User: A glutamate sits among arginines, lysines and leucines on a mostly helical patch of ribosomal protein S3AE. How does this 85-residue minibinder meet that site?

Target: MTPSTPIRQPCPPGACICEREQLLDTPGADLRILKLTRQEEKRLLERLENLKDLADLEHMQRQMLEKLGIRVQITPSDNEVRSMRGIAISLGELPGLCRKTRQSIPAAIRRAMENRPEIAYRLLDAQDLLRGT

Starting binder: GPLSLWRFLKEQIEAVIRTAPDDEFAALIENRLLFFFVQTDDYVSARDQRRILRRHRRVAATGSRAEIEAAAREILAELEEIGKQ

Computed backbone of the complex, before any changes:
Amino acid sequence: MTPSTPIRQPCPPGACICEREQLLDTPGADLRILKLTRQEEKRLLERLENLKDLADLEHMQRQMLEKLGIRVQITPSDNEVRSMRGIAISLGELPGLCRKTRQSIPAAIRRAMENRPEIAYRLLDAQDLLRGT
Amino acid sequence: GPLSLWRFLKEQIEAVIRTAPDDEFAALIENRLLFFFVQTDDYVSARDQRRILRRHRRVAATGSRAEIEAAAREILAELEEIGKQ
């Protein structure tokens, strides 16, 4: 399906707390997230699910922040068990980003790590190097 | 590949041309370009991305809808040529 509207439609009533209306009413607000089409959103999630390696993850973090305003935060656990499940993936606060998308982006990245565990292992190795060097 | 991403961009820009309100037209074209550049990895250099966005923004600042559309189509043609490398 080709999107027929250039602006993402609002979530159904009660579906999320994205503050879409407040953002639309704010002069000078960064509206880039509201202008992402549903088809573009789907492609973003597919791209994230298919990350190639750690460098690709870092590249996508930079691009998403710079071009879309989406800050992806990836925090390895400080506990002695360093594993994929100990890696926290979250988003910085961004008005206009609906609840489903806030959940889907970290989930796509986690699926990418499940598909290519070396991404997670390299991330943990890089964290160890920074801590021990 | 690059031409698959380019075809998607073209479809999205054509949808903006057909349907966007005049007062949002330039911003929506810019958003299609920004999303495209998120997807392009390294086949469009960072220098080319900045140059293309600046070209669009200059026309958007002073141009009519028709001038913005013409610039967007020239950008599409340039991106197609880059994708053929």

Expert: Mainly through its second helix. Binder R32 pairs with that glutamate, target E40, while binder F35 and V38 lie against target leucines. All structures and outcomes here are computed, and none has been checked by experiment. Each variant is made from the template, meaning the best design so far.

User: Does A27S damage the interface?

Expert: No, it is predicted to benefit binding. Binder A27, on helix 2, only grazes target K35, whereas serine hydrogen-bonds to it, which may explain the gain. S27 joins the template.

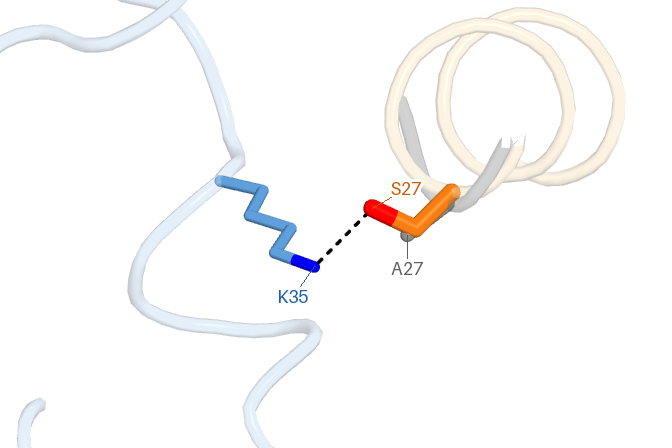
A27S beside target K35, with the old side chain gray, the new one orange and the target's residues blue. The close-ups each come from a single predicted structure, whose polar contacts are dashed; the discussion ignores those that don't recur across predictions.

User: Would R32I bind less well than the template?

Expert: Yes, far less well, by prediction. Binder R32 hydrogen-bonds to the backbone of target K35 and lies against E40, forming a salt bridge. Isoleucine's side chain can make neither polar link, and the variant has no reliable docked position.

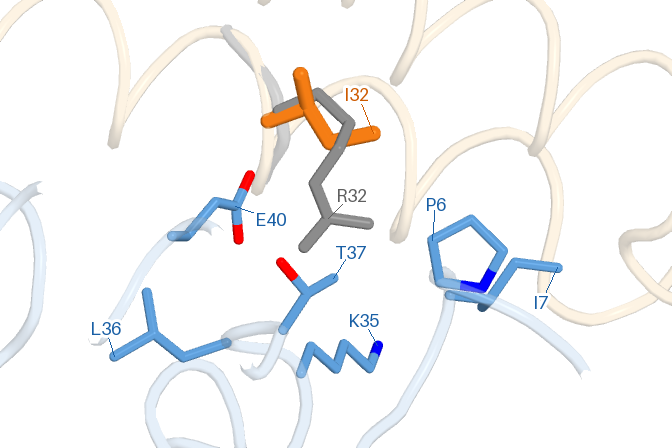
R32I overlaid on the template's pose, near target K35, L36, T37 and E40.

User: Does L34D with F37H leave binding intact?

Expert: No, predicted binding is badly impaired, and the binder's placement becomes uncertain. Both original helix 2 residues rest against target K67. Polar replacements may suit the lysine's hydrocarbon stem poorly, though neither mutation can be blamed separately.

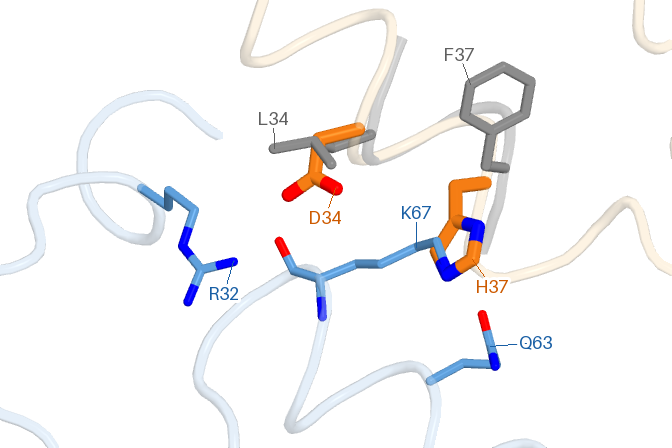
L34D and F37H overlaid on the template's pose, near target R32, Q63 and K67.

User: Is N31G with Q39M better, worse or a tie?

Expert: Better, in the predictions. Glycine gives up binder N31's contact with target K35 and just brushes E40. Methionine settles against target R43, L44 and R47, which the glutamine hardly reaches. That nonpolar packing may help, but the effects are not separated. Both mutations enter the template.

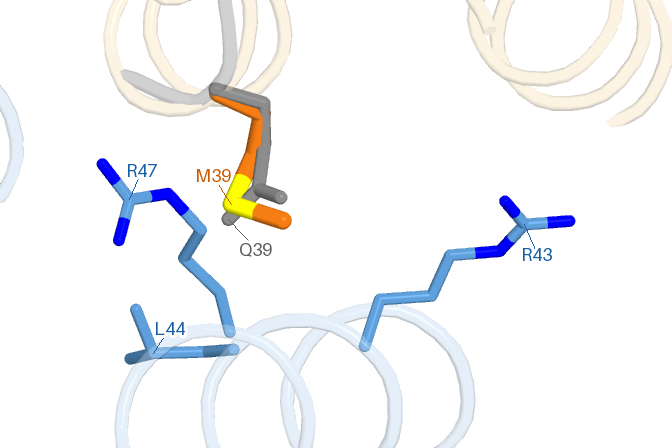
Q39M beside target R43, L44 and R47.

User: With F8A and A15E, does the binder hold on any differently?

Expert: Yes, its predicted hold weakens. On helix 1, binder F8 covers target Q39, E40 and R43, while alanine scarcely reaches R43. Binder E15 adds only a glancing touch on target S4, and binder Q12 switches its hydrogen bond from target T37 to E40. Losing the ring is a plausible but unproven cause.

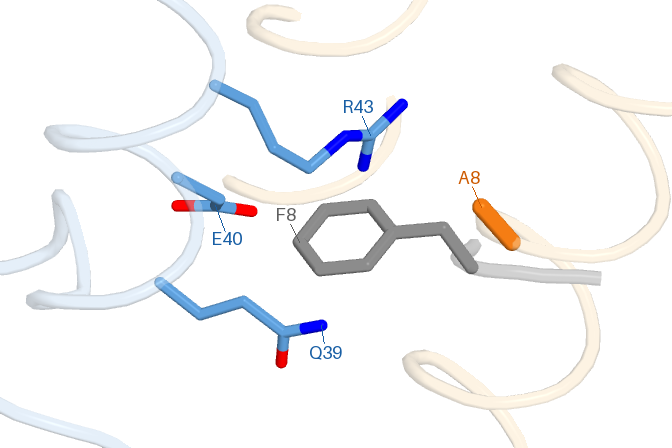
F8A beside target Q39, E40 and R43.

User: Where does F36H stand relative to the template?

Expert: Level with it in predicted binding. Although this position lies on helix 2, neither ring keeps steady contact with the target. The template retains F36.

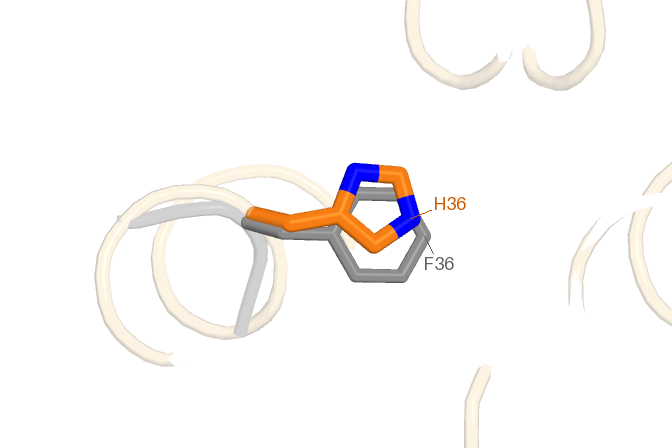
F36H, with no target residue close enough to draw.

User: Does S27E harm the interface?

Expert: No, binding is expected to hold. The serine's hydrogen bond to target K35 becomes a salt bridge. Charged groups pay a price for shedding water, which may cancel the added attraction. S27 stays.

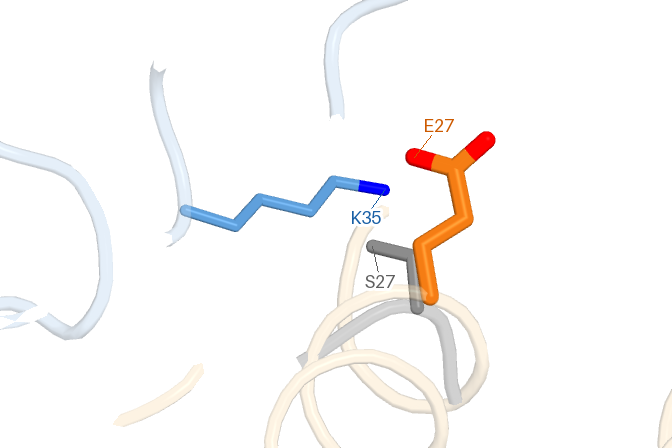
S27E beside target K35.

User: Would G31M with F36H bind less well?

Expert: No, it is predicted to bind better, and becomes the template. Where glycine only skims target E40, methionine nestles against target R32, K35, L36 and L68. Binder Q49 also gains a hydrogen bond to target K67. Since F36H ties alone and still makes no steady contact, G31M probably drives the gain, through packing or a steadier helix.

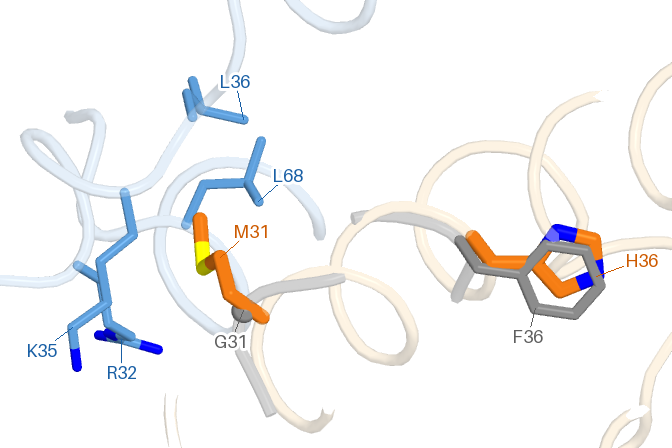
G31M and F36H, with target R32, K35, L36 and L68.

User: Does E24R with F35H leave binding intact?

Expert: No, computed binding falls sharply, with no dependable pose. Binder F35 sits among target L36, E40, R43, L44 and L68, a leucine-rich patch that probably disfavors polar histidine. However, binder E24, which hydrogen-bonds to target S4, is replaced too, so the blame may be shared.

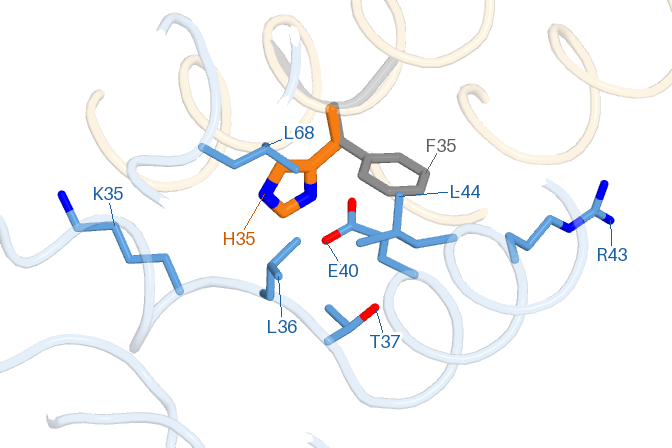
F35H overlaid on the template's pose, near target L36, E40, R43, L44 and L68.

User: Better, worse or tie for L5M with D23A?

Expert: A predicted tie. Either side chain at binder position 5, on helix 1, merely grazes target R43. Alanine removes binder D23's hydrogen bond to target S4, suggesting that this loop contact contributes little. Neither mutation is kept.

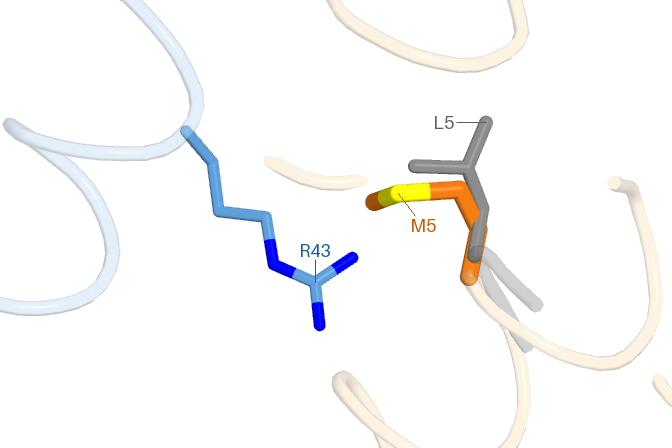
L5M beside target R43.

User: If we swap in E24I and R32E, does the hold change?

Expert: Yes, the modelled hold is far weaker, and no trustworthy pose emerges. Isoleucine cannot keep binder E24's hydrogen bond to target S4. Glutamate at binder position 32 would face target E40 with a like charge, probably the larger problem given the R32I result.

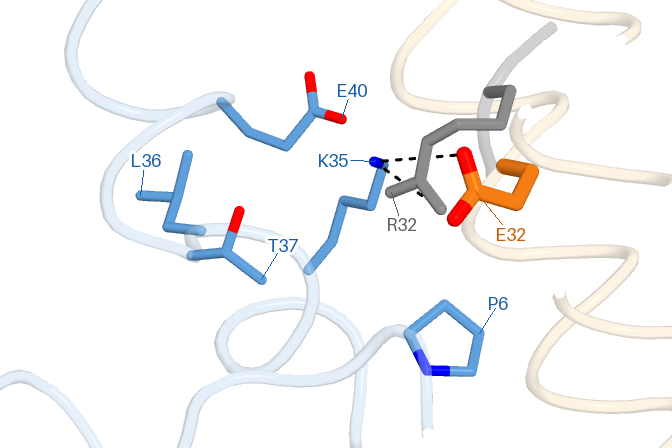
R32E near target K35, L36, T37 and E40.

User: Where does E24Q stand?

Expert: Level with the template, by prediction, so it is not kept. Glutamine drops the hydrogen bond to target S4 and only brushes T5 and I7. That bond seems dispensable, pointing suspicion toward F35H and R32E in the earlier pairs.

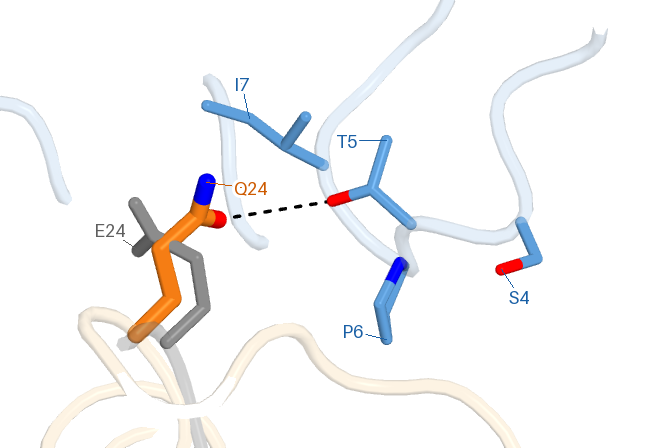
E24Q beside target S4, T5, P6 and I7.

User: Does Q12R damage the interface?

Expert: No, predicted binding holds. Binder Q12, on helix 1, hydrogen-bonds to target T37 and Q39, while arginine only skims those residues and E40. The contacts do not explain why the loss is tolerated. Q12 stays.

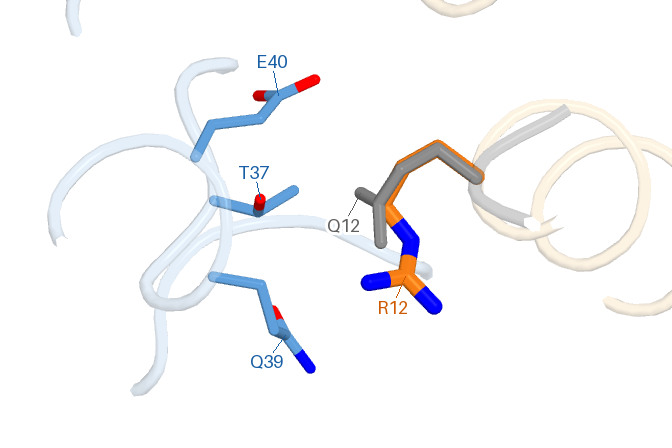
Q12R beside target T37, Q39 and E40.

User: Would M39V bind less well than the template?

Expert: No, about as well in the predictions. Binder M39 leans on target R43 and R47, whereas the shorter valine hardly reaches L44 and R47. Binder D41 gains a salt bridge to target R47, perhaps offsetting lost contacts. M39 stays.

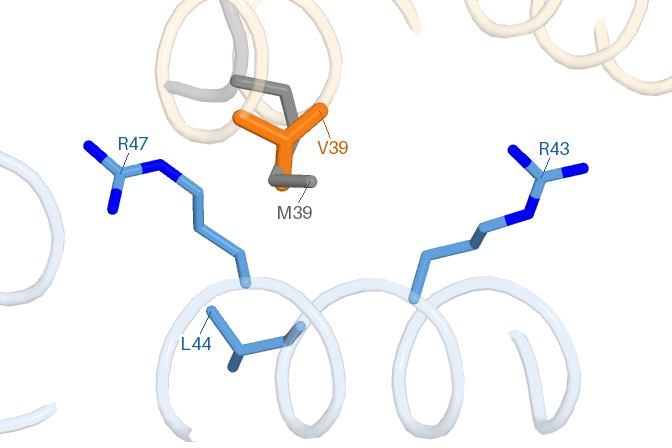
M39V beside target R43, L44 and R47.

User: Does R32W leave binding intact?

Expert: No, it severely impairs predicted binding. Tryptophan just grazes target E40, losing both the salt bridge and the hydrogen bond to target K35's backbone. Binder F35 also loses contact with target L44 and L68. Bulk apparently cannot replace arginine's charged tip.

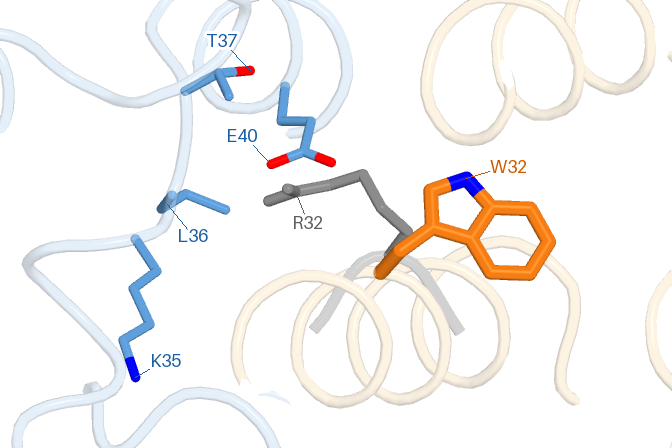
R32W beside target K35, L36, T37 and E40.

User: Is L5P with S27Q better, worse or a tie?

Expert: A computed tie, so neither is kept. In this template binder S27 only brushes target K35, while glutamine lies along it and hydrogen-bonds. Proline, like leucine, scarcely meets target R43, and may be tolerated because it sits near the start of helix 1.

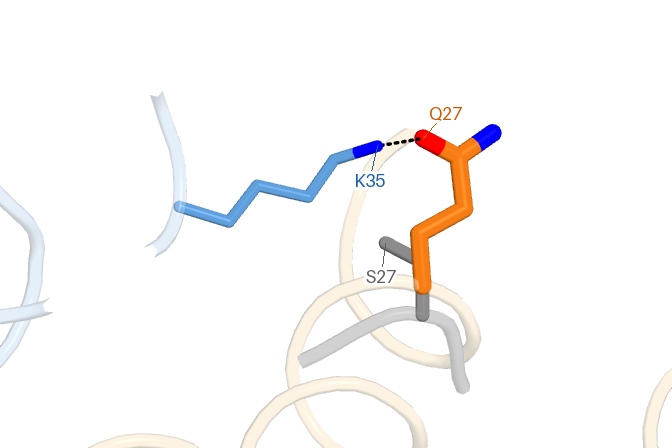
S27Q beside target K35.

User: With S27E and M31A, does the binder hold on differently?

Expert: Not really; the predicted hold is similar, and the template stands. Binder A31 keeps contact with target K35 but loses target R32, L36 and L68, while binder E27 forms a salt bridge with that lysine. The bridge may compensate, or helix-friendly alanine may supply much of methionine's advantage over glycine.

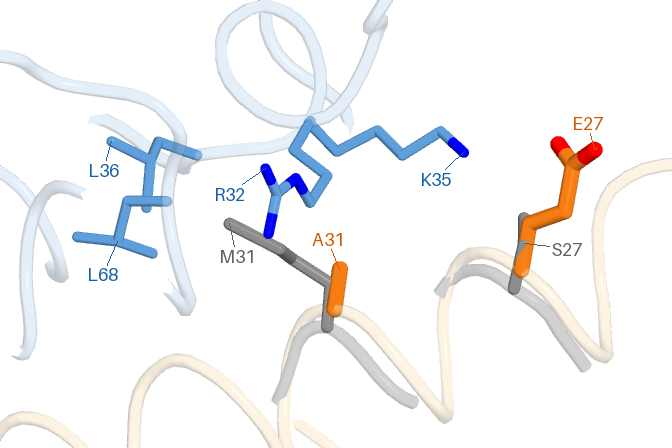
M31A and S27E beside target R32, K35, L36 and L68.

User: Where does F8W with E24G stand?

Expert: Level in predicted binding, leaving the template unchanged. Tryptophan covers target Q39, E40 and R43 as phenylalanine does, so either ring seems to fit. Glycine loses the hydrogen bond to target S4, and binder Q12 loses those to target T37 and Q39, without evident net cost.

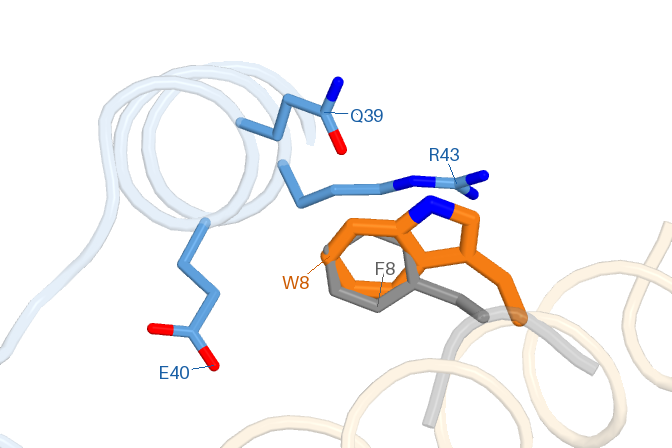
F8W beside target Q39, E40 and R43.

User: Which design is best overall?

Expert: The one carrying A27S, N31M, F36H and Q39M. It is predicted to bind far better than the start, with a confidently modelled interface.

Its sequence: GPLSLWRFLKEQIEAVIRTAPDDEFASLIEMRLLFHFVMTDDYVSARDQRRILRRHRRVAATGSRAEIEAAAREILAELEEIGKQ

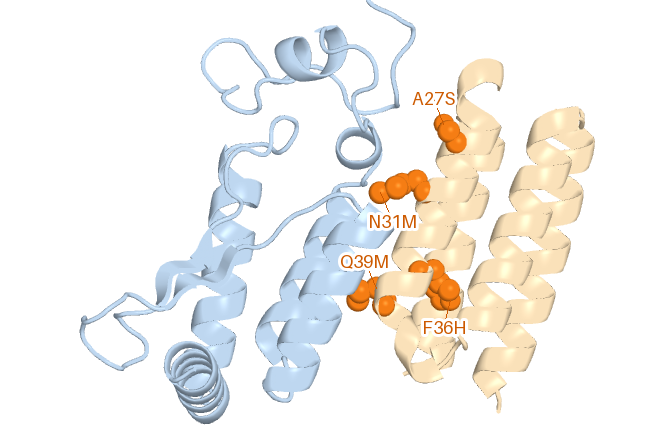
The whole complex, target pale blue and binder pale orange, with side chains that differ from the start as orange spheres.

User: What does this target want from a binder?

Expert: Most clearly, the predictions favor arginine at binder position 32, reaching target E40 and the backbone of K35. Around it they favor a nonpolar face on helix 2: binder F35 among the target's leucines, and binder L34 and F37 along target K67, though that evidence comes from paired mutations. Binder V38 extends this face but is never varied.

On the binder's flanks, they favor methionine over glycine at 31, methionine or valine at 39, a polar partner for target K35 at 27, and probably an aromatic ring at 8. Binder positions 5, 12, 23, 24 and 36 tolerate some change. The predictions disfavor replacing binder R32, putting polar or charged groups on the nonpolar face, and probably shrinking binder position 8.